Side-chain swaps in a minibinder against a two-component system response regulator

The target was a two-component system response regulator, or possibly one domain of it: MFEKKPVVGCVKKTVLVVDDEPDILTTVSEILEMNDYIVFTARNGNECLEKLEDLTPDLILLDVMMPGITTKEILDEMDQDEKLEKTKVIFLTAVGLTEAEKEHLLARKHVVDFIQKPFDVDDLIKRIKSAVG

The starting binder was: QSESEIIREILKALLRIRRMIRIIRRLLREIKRRRRRRSEEDEEERERLKEEYKEYVNLFFKLQALRRELRRRLRRLRRQ

This is the structural model for those sequences.
């Protein structure tokens, strides 16, 4: 059995968007695709983990206030999966986080940023580029 | 102001926001369609349409945030 070689230099970055609001998933997907990202979506934490069984995204945009399993549980599962070693996480939050909360989240292996809603499209895209290119 | 009046004002605002979101979503689909019809040779127009699209997406994000906030306030008022 021969291992397939990866395609280098032509691969678009892959983003998994996790949010419980369908209109947000649709709209964010459209603007990211317009900016040359490949986009997958999940409507809750359980669906996020299910997708991560088969998908190795470059970035997860993760809504903090979803029902279901916690962001901590998602990060813990990711920490245990070597396949996801290079996957990065940006949290999306509706409320301001304290400096202690920000420091705690940024100490996690995968977490690189947090963005407070409402988003600005140019700022969102800029931060995604900073995280994954 | 009574809680009943506050609840009625929130419900009216939520209905207005829903209508605005539907209108914006329709405009976004139309702008995307117009952009697809332009060739790569018409880069100036494709870029102008992309900027128009982003403006409406930013408005959509603001309206979604306001809707979520009003829904949260409504839930708190109705729990009493």
């Amino acid at each position: 059995m021969f291992e397939k070689k990866p395609v280098v230099g032509c691969v678009k970055k892959t983003v998994l968007v996790v949010d419980d609001e369908p209109d947000i998933l649709t709209t964010v997907s459209e603007i990211l695709e317009m900016n040359d990202y490949i986009v997958f979506t999940a409507r809750n934490g359980n669906e996020c983990l299910e997708k991560l069984e088969d998908l190795t995204p470059d970035l997860i945009l993760l809504d903090v206030m979803m029902p279901g399993i916690t962001t901590k549980e998602i990060l813990d599962e990711m920490d245990q999966d070597e396949k996801l070693e290079k996957t990065k996480v940006i949290f999306l939050t509706a409320v301001g986080l304290t400096e202690a909360e920000k420091e705690h989240l940024l100490a996690r292996k995968h977490v690189v940023d947090f963005i407070q809603k409402p988003f600005d499209v140019d700022d969102l895209i800029k931060r995604i580029k900073s995280a994954v290119g | 102001q009574s809680e009943s009046e506050i609840i009625r004002e929130i419900l009216k605002a939520l209905l207005r926001i829903r209508r605005m979101i539907r209108i914006i979503r329709r405009l976004l689909r139309e702008i995307k369609r117009r952009r697809r019809r332009r060739s790569e040779e018409d880069e100036e127009e494709r870029e102008r349409l992309k900027e128009e699209y982003k403006e409406y997406v930013n408005l959509f994000f603001k309206l979604q945030a306001l809707r979520r906030e009003l829904r949260r306030r409504l839930r708190r008022l109705r729990r009493q």

Every structure here was computed, and every effect on binding is a prediction rather than a measurement.

Round 1 swapped the binder's K to E at position 32 and F to Q at position 61. Computed binding went down sharply. K32, on the first helix, had formed a salt bridge with target E30, while F61, on the second, had rested against target I24, V28, F119 and V121. The variant could not be placed reliably on the target. An acid facing an acid and a polar amide in a hydrophobic patch were both plausible causes.

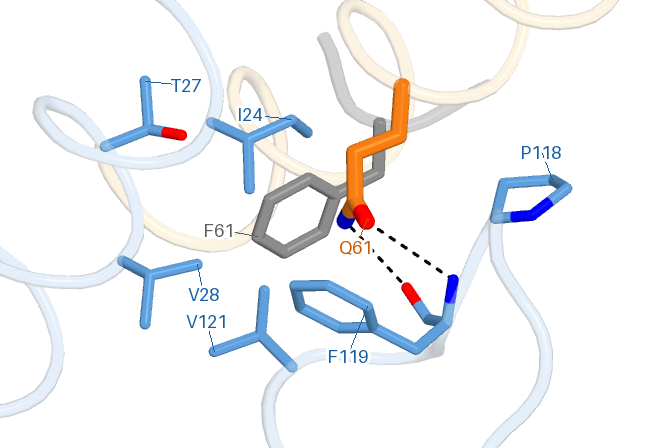
F to Q at position 61 near target I24, V28, F119 and V121, with the old side chain gray, the new one orange and target residues blue. Each close-up shows one of several predicted models, with close polar atoms joined by dashes; a bond that most other predictions lack is treated as absent in the text.

Round 2 changed K to R at position 54 and F to D at position 60, both on the second helix. Predicted affinity was far lower, again without a trustworthy bound model. K54 had paired with target D122 and touched V121, and F60 had covered target D23, I24 and T27. Arginine kept the charge, so the new acid near D23 was the likelier culprit, though it was not tested alone.

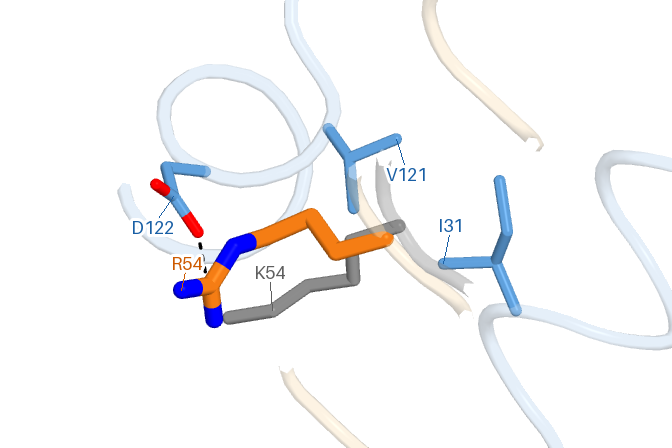
K to R at position 54, with target I31, V121 and D122.

In round 3, F to Y at position 60 came with F to L at position 61. The result was expected to be a weaker binder. Y60 hydrogen-bonded to target D23 but left I24, and L61 reached only F119 of the patch the ring had filled. Leucine was hydrophobic but perhaps too small. The starting design remained the parent.

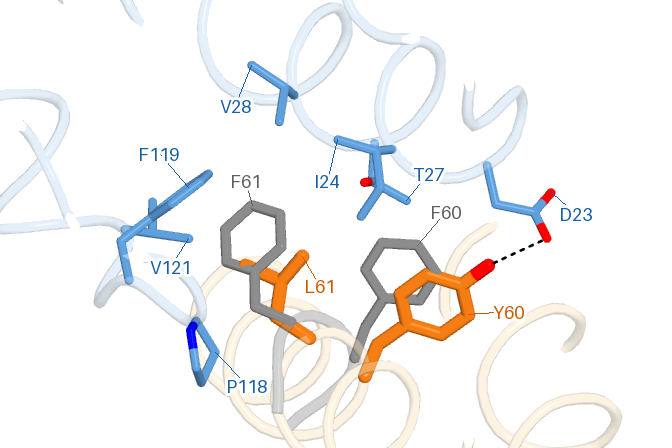
F to L at position 61 and F to Y at position 60, with target D23, I24, T27, V28, F119 and V121.

Round 4 swapped R to M at position 25 and L to I at position 59. Computed binding went up, and this variant became the parent. R25, on the first helix, had touched target T26, hydrogen-bonded to T27 and paired with E30. M25 gave up the polar bonds and lay along target D23, T26 and T27, while position 59 had no lasting contact either way. A flexible nonpolar chain may have suited the threonines, but the swaps were not separated.

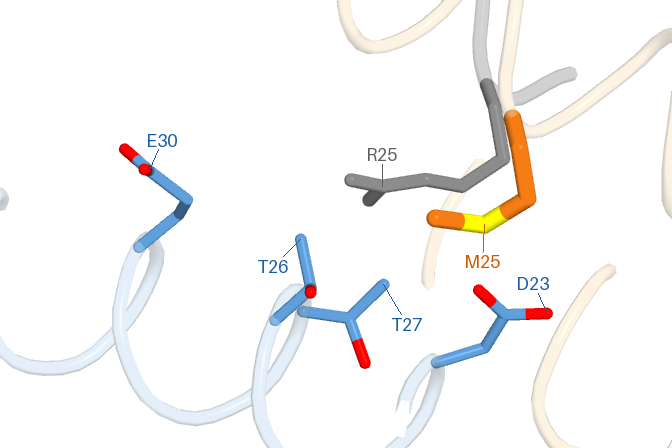
R to M at position 25, with target D23, T26, T27 and E30.

Round 5 tried Y to W at position 53 and Q to Y at position 64, on the second helix, and predicted affinity was lower. W53 kept the tyrosine's contacts with target E30, I31 and M34. Y64 stayed against target E21 and I24 and added hydrogen bonds to D19 and K117. However, binder M25 lost target T27 and binder V57 lost I31, so the added bulk may have disturbed the fit.

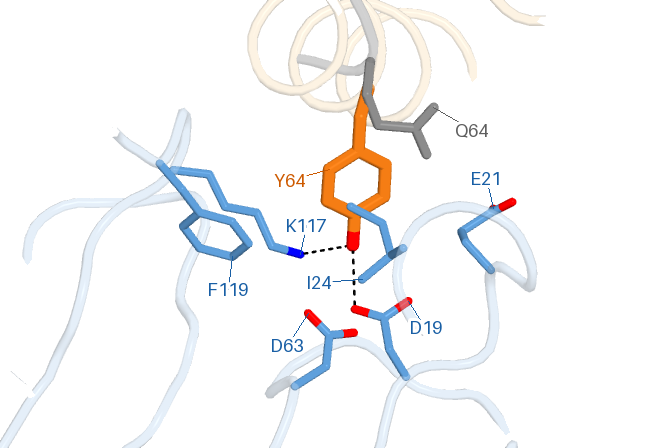
Q to Y at position 64, with target D19, E21, I24 and K117.

Round 6 combined F to Y at position 60 with K to M at position 62. Computed binding held steady, and the parent stayed. Y60 traded contact with target T27 for a hydrogen bond to the backbone of I24, and M62 only grazed target P118, as the lysine had. Since tyrosine seemed tolerable here, L61 became the likelier cause of the loss in round 3.

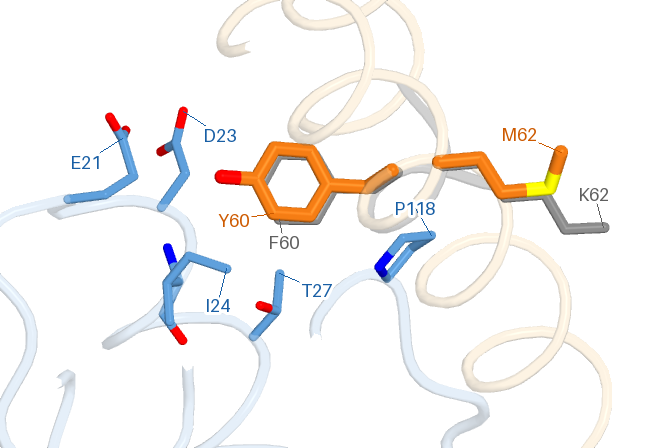
F to Y at position 60 and K to M at position 62, with target D23, I24, T27 and P118.

Round 7 swapped K to L at position 50 and K to V at position 62, leaving predicted affinity about the same. K50, on the second helix, had touched target M34 and hydrogen-bonded to its backbone, whereas L50 hardly reached it. V62 settled against target P118. Either neither lysine mattered much or small effects cancelled. Neither swap was kept.

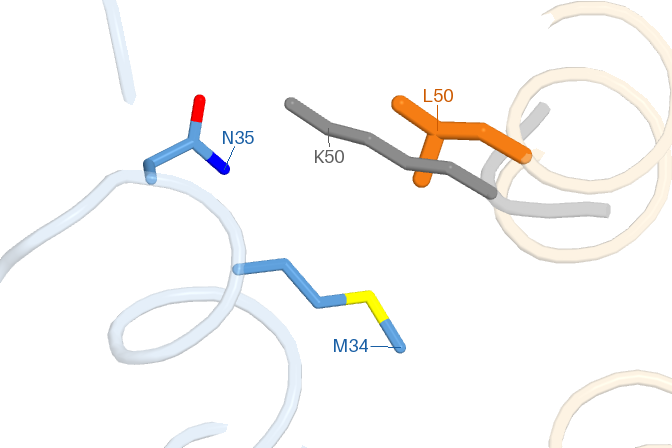
K to L at position 50, with target M34 and N35.

In round 8 the swaps were Q to Y at position 64 and R to Y at position 67. The variant was expected to bind much like the parent, which stayed. Y64 touched target E21 and I24, as glutamine had, and Y67 gave up a salt bridge to E21 that was apparently dispensable. This shifted suspicion for round 5 toward W53, although Y64 made different contacts in the two models.

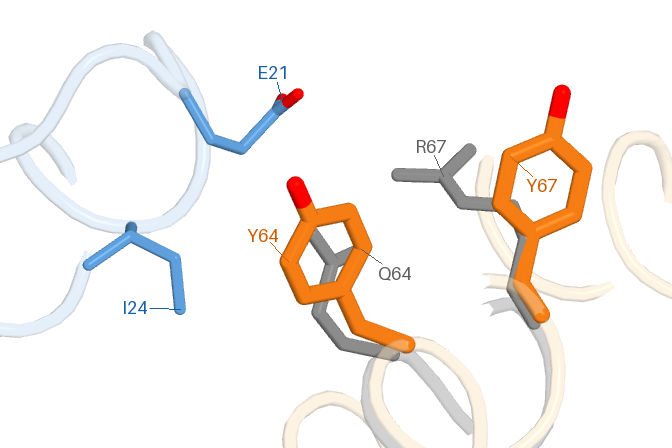
Q to Y at position 64 and R to Y at position 67, with target E21 and I24.

Round 9 changed M to L at position 25 and N to V at position 58. Computed binding fell a long way. L25 kept only target D23. N58, on the second helix, had hydrogen-bonded to target D120 and the backbone of V121, which a valine side chain could not do, and V58 merely brushed P118 and F119. Binder R35, K50 and Y53 now met target F2, suggesting that the binder had shifted.

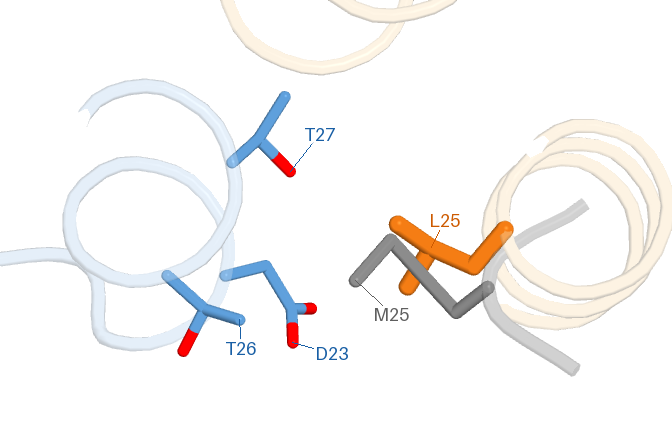
M to L at position 25, with target D23, T26 and T27.

Round 10 paired N to L at position 58 with F to Y at position 61. This was expected to be a much weaker binder, and no dependable complex emerged. Leucine could not replace the asparagine's hydrogen bonds, and tyrosine may have pushed a hydroxyl into the nonpolar patch around target V28 and F119.

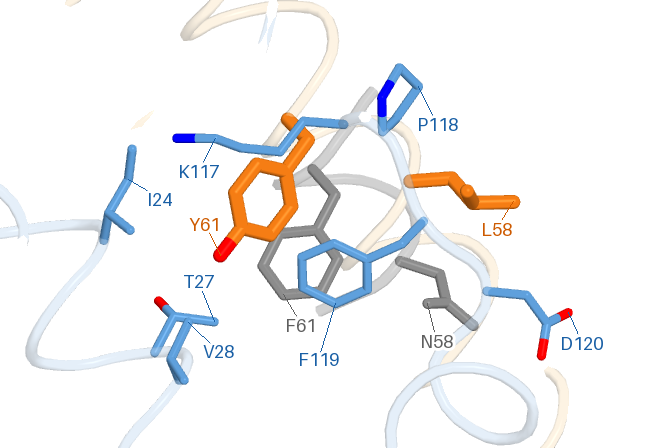
F to Y at position 61 and N to L at position 58, with target I24, V28, F119 and D120.

Round 11 swapped N to I at position 58 and F to N at position 61, and predicted affinity was far lower. The binder's placement was too uncertain to read contacts from. The swaps put a nonpolar group where hydrogen bonds had been and a small polar group where the ring had been, so either could have done the damage.

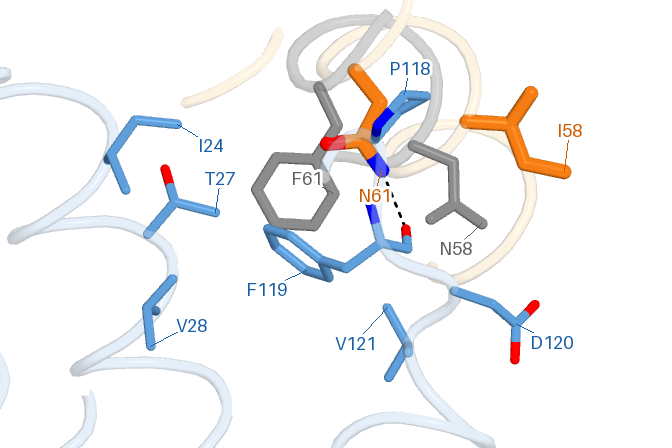
F to N at position 61 and N to I at position 58, with target I24, V28, F119, D120 and V121.

With K to E at position 54 and Q to M at position 64, round 12 saw computed binding go down. E54 found a hydrogen bond to target N35, but the salt bridge with D122 became a meeting of like charges. M64 kept the glutamine's contacts with target E21 and I24, which made the charge reversal the more plausible cause.

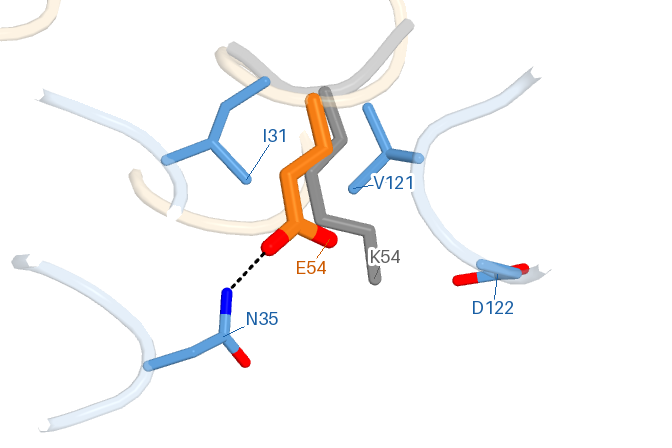
K to E at position 54, with target N35, V121 and D122.

Round 13 swapped N to L at position 58 and R to E at position 68. Predicted affinity was lower. Late in the second helix, E68 replaced a repulsion from target K117 with a salt bridge and touched A94. L58 leaned on target D120 without hydrogen bonds, a loss that may have outweighed the improved charge pairing. The round 4 design was still the parent.

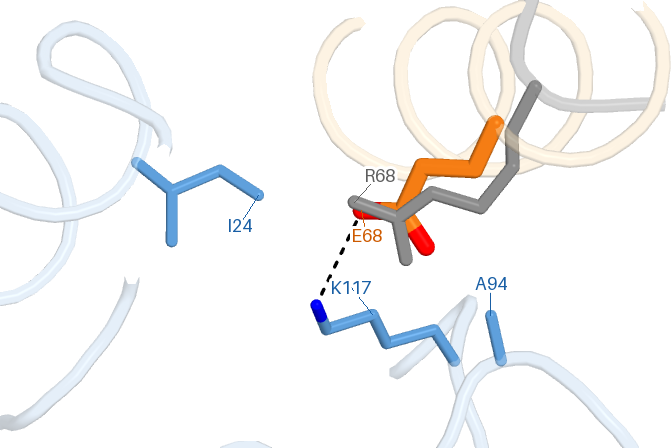
R to E at position 68, with target I24, A94 and K117.

Round 14 changed F to H at position 60 and R to K at position 71. The variant was expected to be a stronger binder and became the parent. H60 kept the ring contacts with target D23, I24 and T27 and added a hydrogen bond to T27. Position 71 had no persistent contact before or after. A polar ring plausibly suited this partly polar site, although histidine was not tested alone.

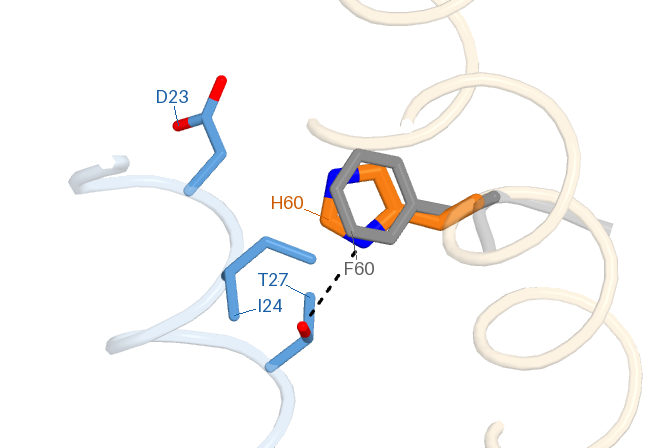
F to H at position 60, with target D23, I24 and T27.

Round 15 tried R to P at position 22 and R to D at position 68. Computed binding was essentially unchanged, so neither was kept. Position 22, on the first helix, stayed clear of the target. D68 removed the repulsion from target K117 but found no regular partner.

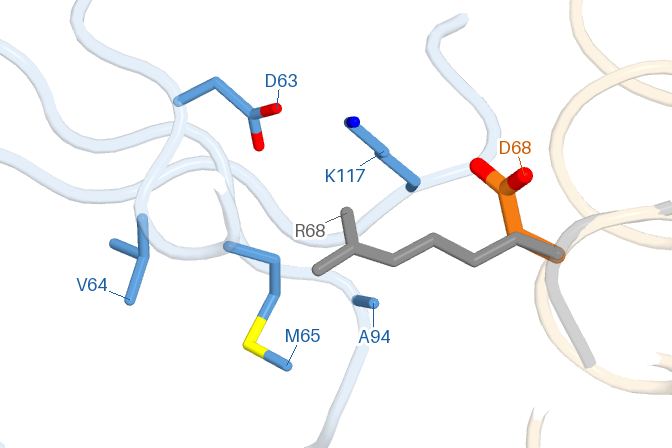
R to D at position 68, with target D63, A94 and K117.

Round 16 swapped I to T at position 10 and R to D at position 68, and predicted affinity was about level with the parent, which stayed. Position 10, on the first helix, made no sustained contact. This time D68 paired with target K117 and touched M65, but also sat near the acids E21 and D63. These mixed charges may explain why reversing the charge brought no benefit.

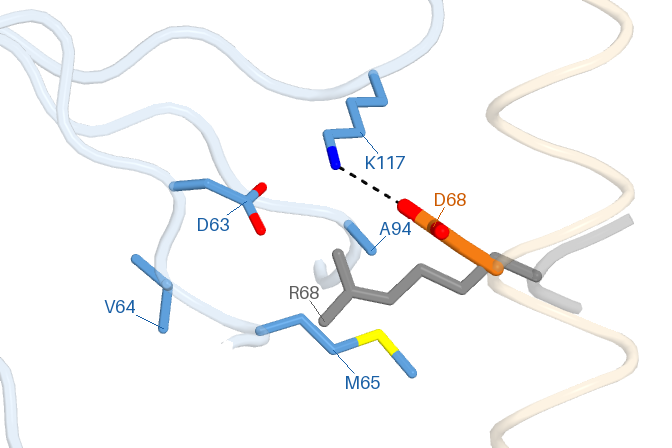
R to D at position 68, with target D63, M65 and K117.

Round 17 swapped Q to N at position 1 and V to A at position 57. Computed binding went up, and both were kept. The terminal residue stayed off the interface. On the second helix, V57 had touched target T27, I31 and V121, whereas A57 touched only I31. Binder F61, a turn away, now reached target T27 and I31, and binder N58 regained a hydrogen bond to D120. The smaller side chain may have made room for its neighbors, though it was not tested alone.

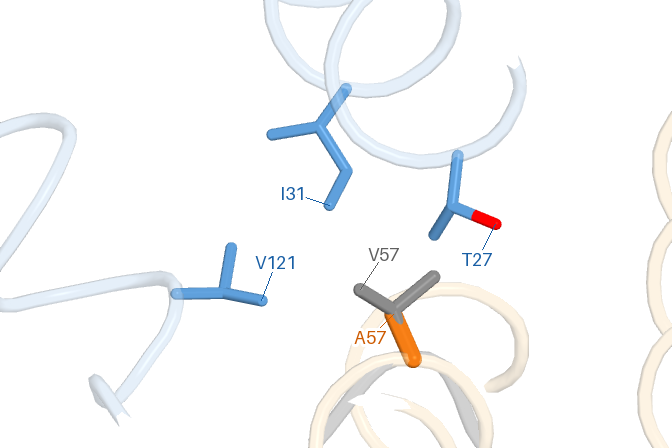
V to A at position 57, with target T27, I31 and V121.

The round 17 design was the best overall, with a confidently modelled interface and far higher predicted affinity than the start. It carried N1, M25, A57, I59, H60 and K71: NSESEIIREILKALLRIRRMIRIIMRLLREIKRRRRRRSEEDEEERERLKEEYKEYANIHFKLQALRRELKRRLRRLRRQ

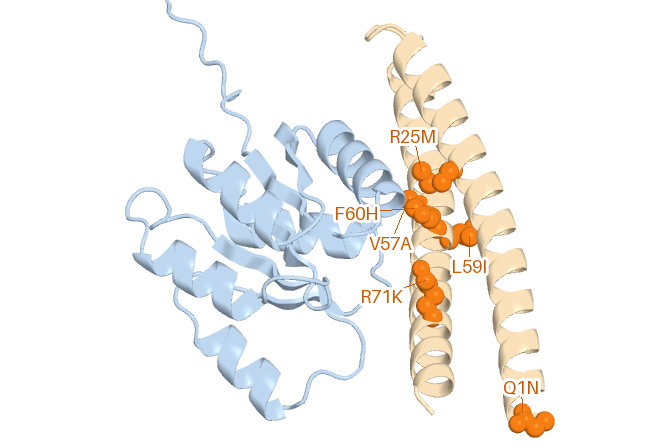
The final complex, with the target pale blue, the binder pale orange and side chains that differ from the start as orange spheres.

Against this target, the predictions favored a second helix with phenylalanine at position 61, filling the patch of target I24, V28, I31, F119 and V121, and asparagine at 58, hydrogen-bonding to target D120 and the V121 backbone. Every variant that replaced either had lower computed binding, though each carried another swap. Around that core they favored a small residue at binder position 57, a hydrogen-bonding histidine at 60 by target T27, methionine at 25 along target D23 and T26, and tyrosine at 53 over target I31 and M34. Lysines at 32 and 54 matched target E30 and D122.

The predictions argued against acids at binder positions 32, 54 and 60, aliphatic residues at 58, smaller or more polar residues at 61 and, less firmly, tryptophan at 53. Binder positions 50, 62, 64, 67 and 68 seemed more forgiving, and a new hydrogen bond or salt bridge did not by itself ensure higher predicted affinity.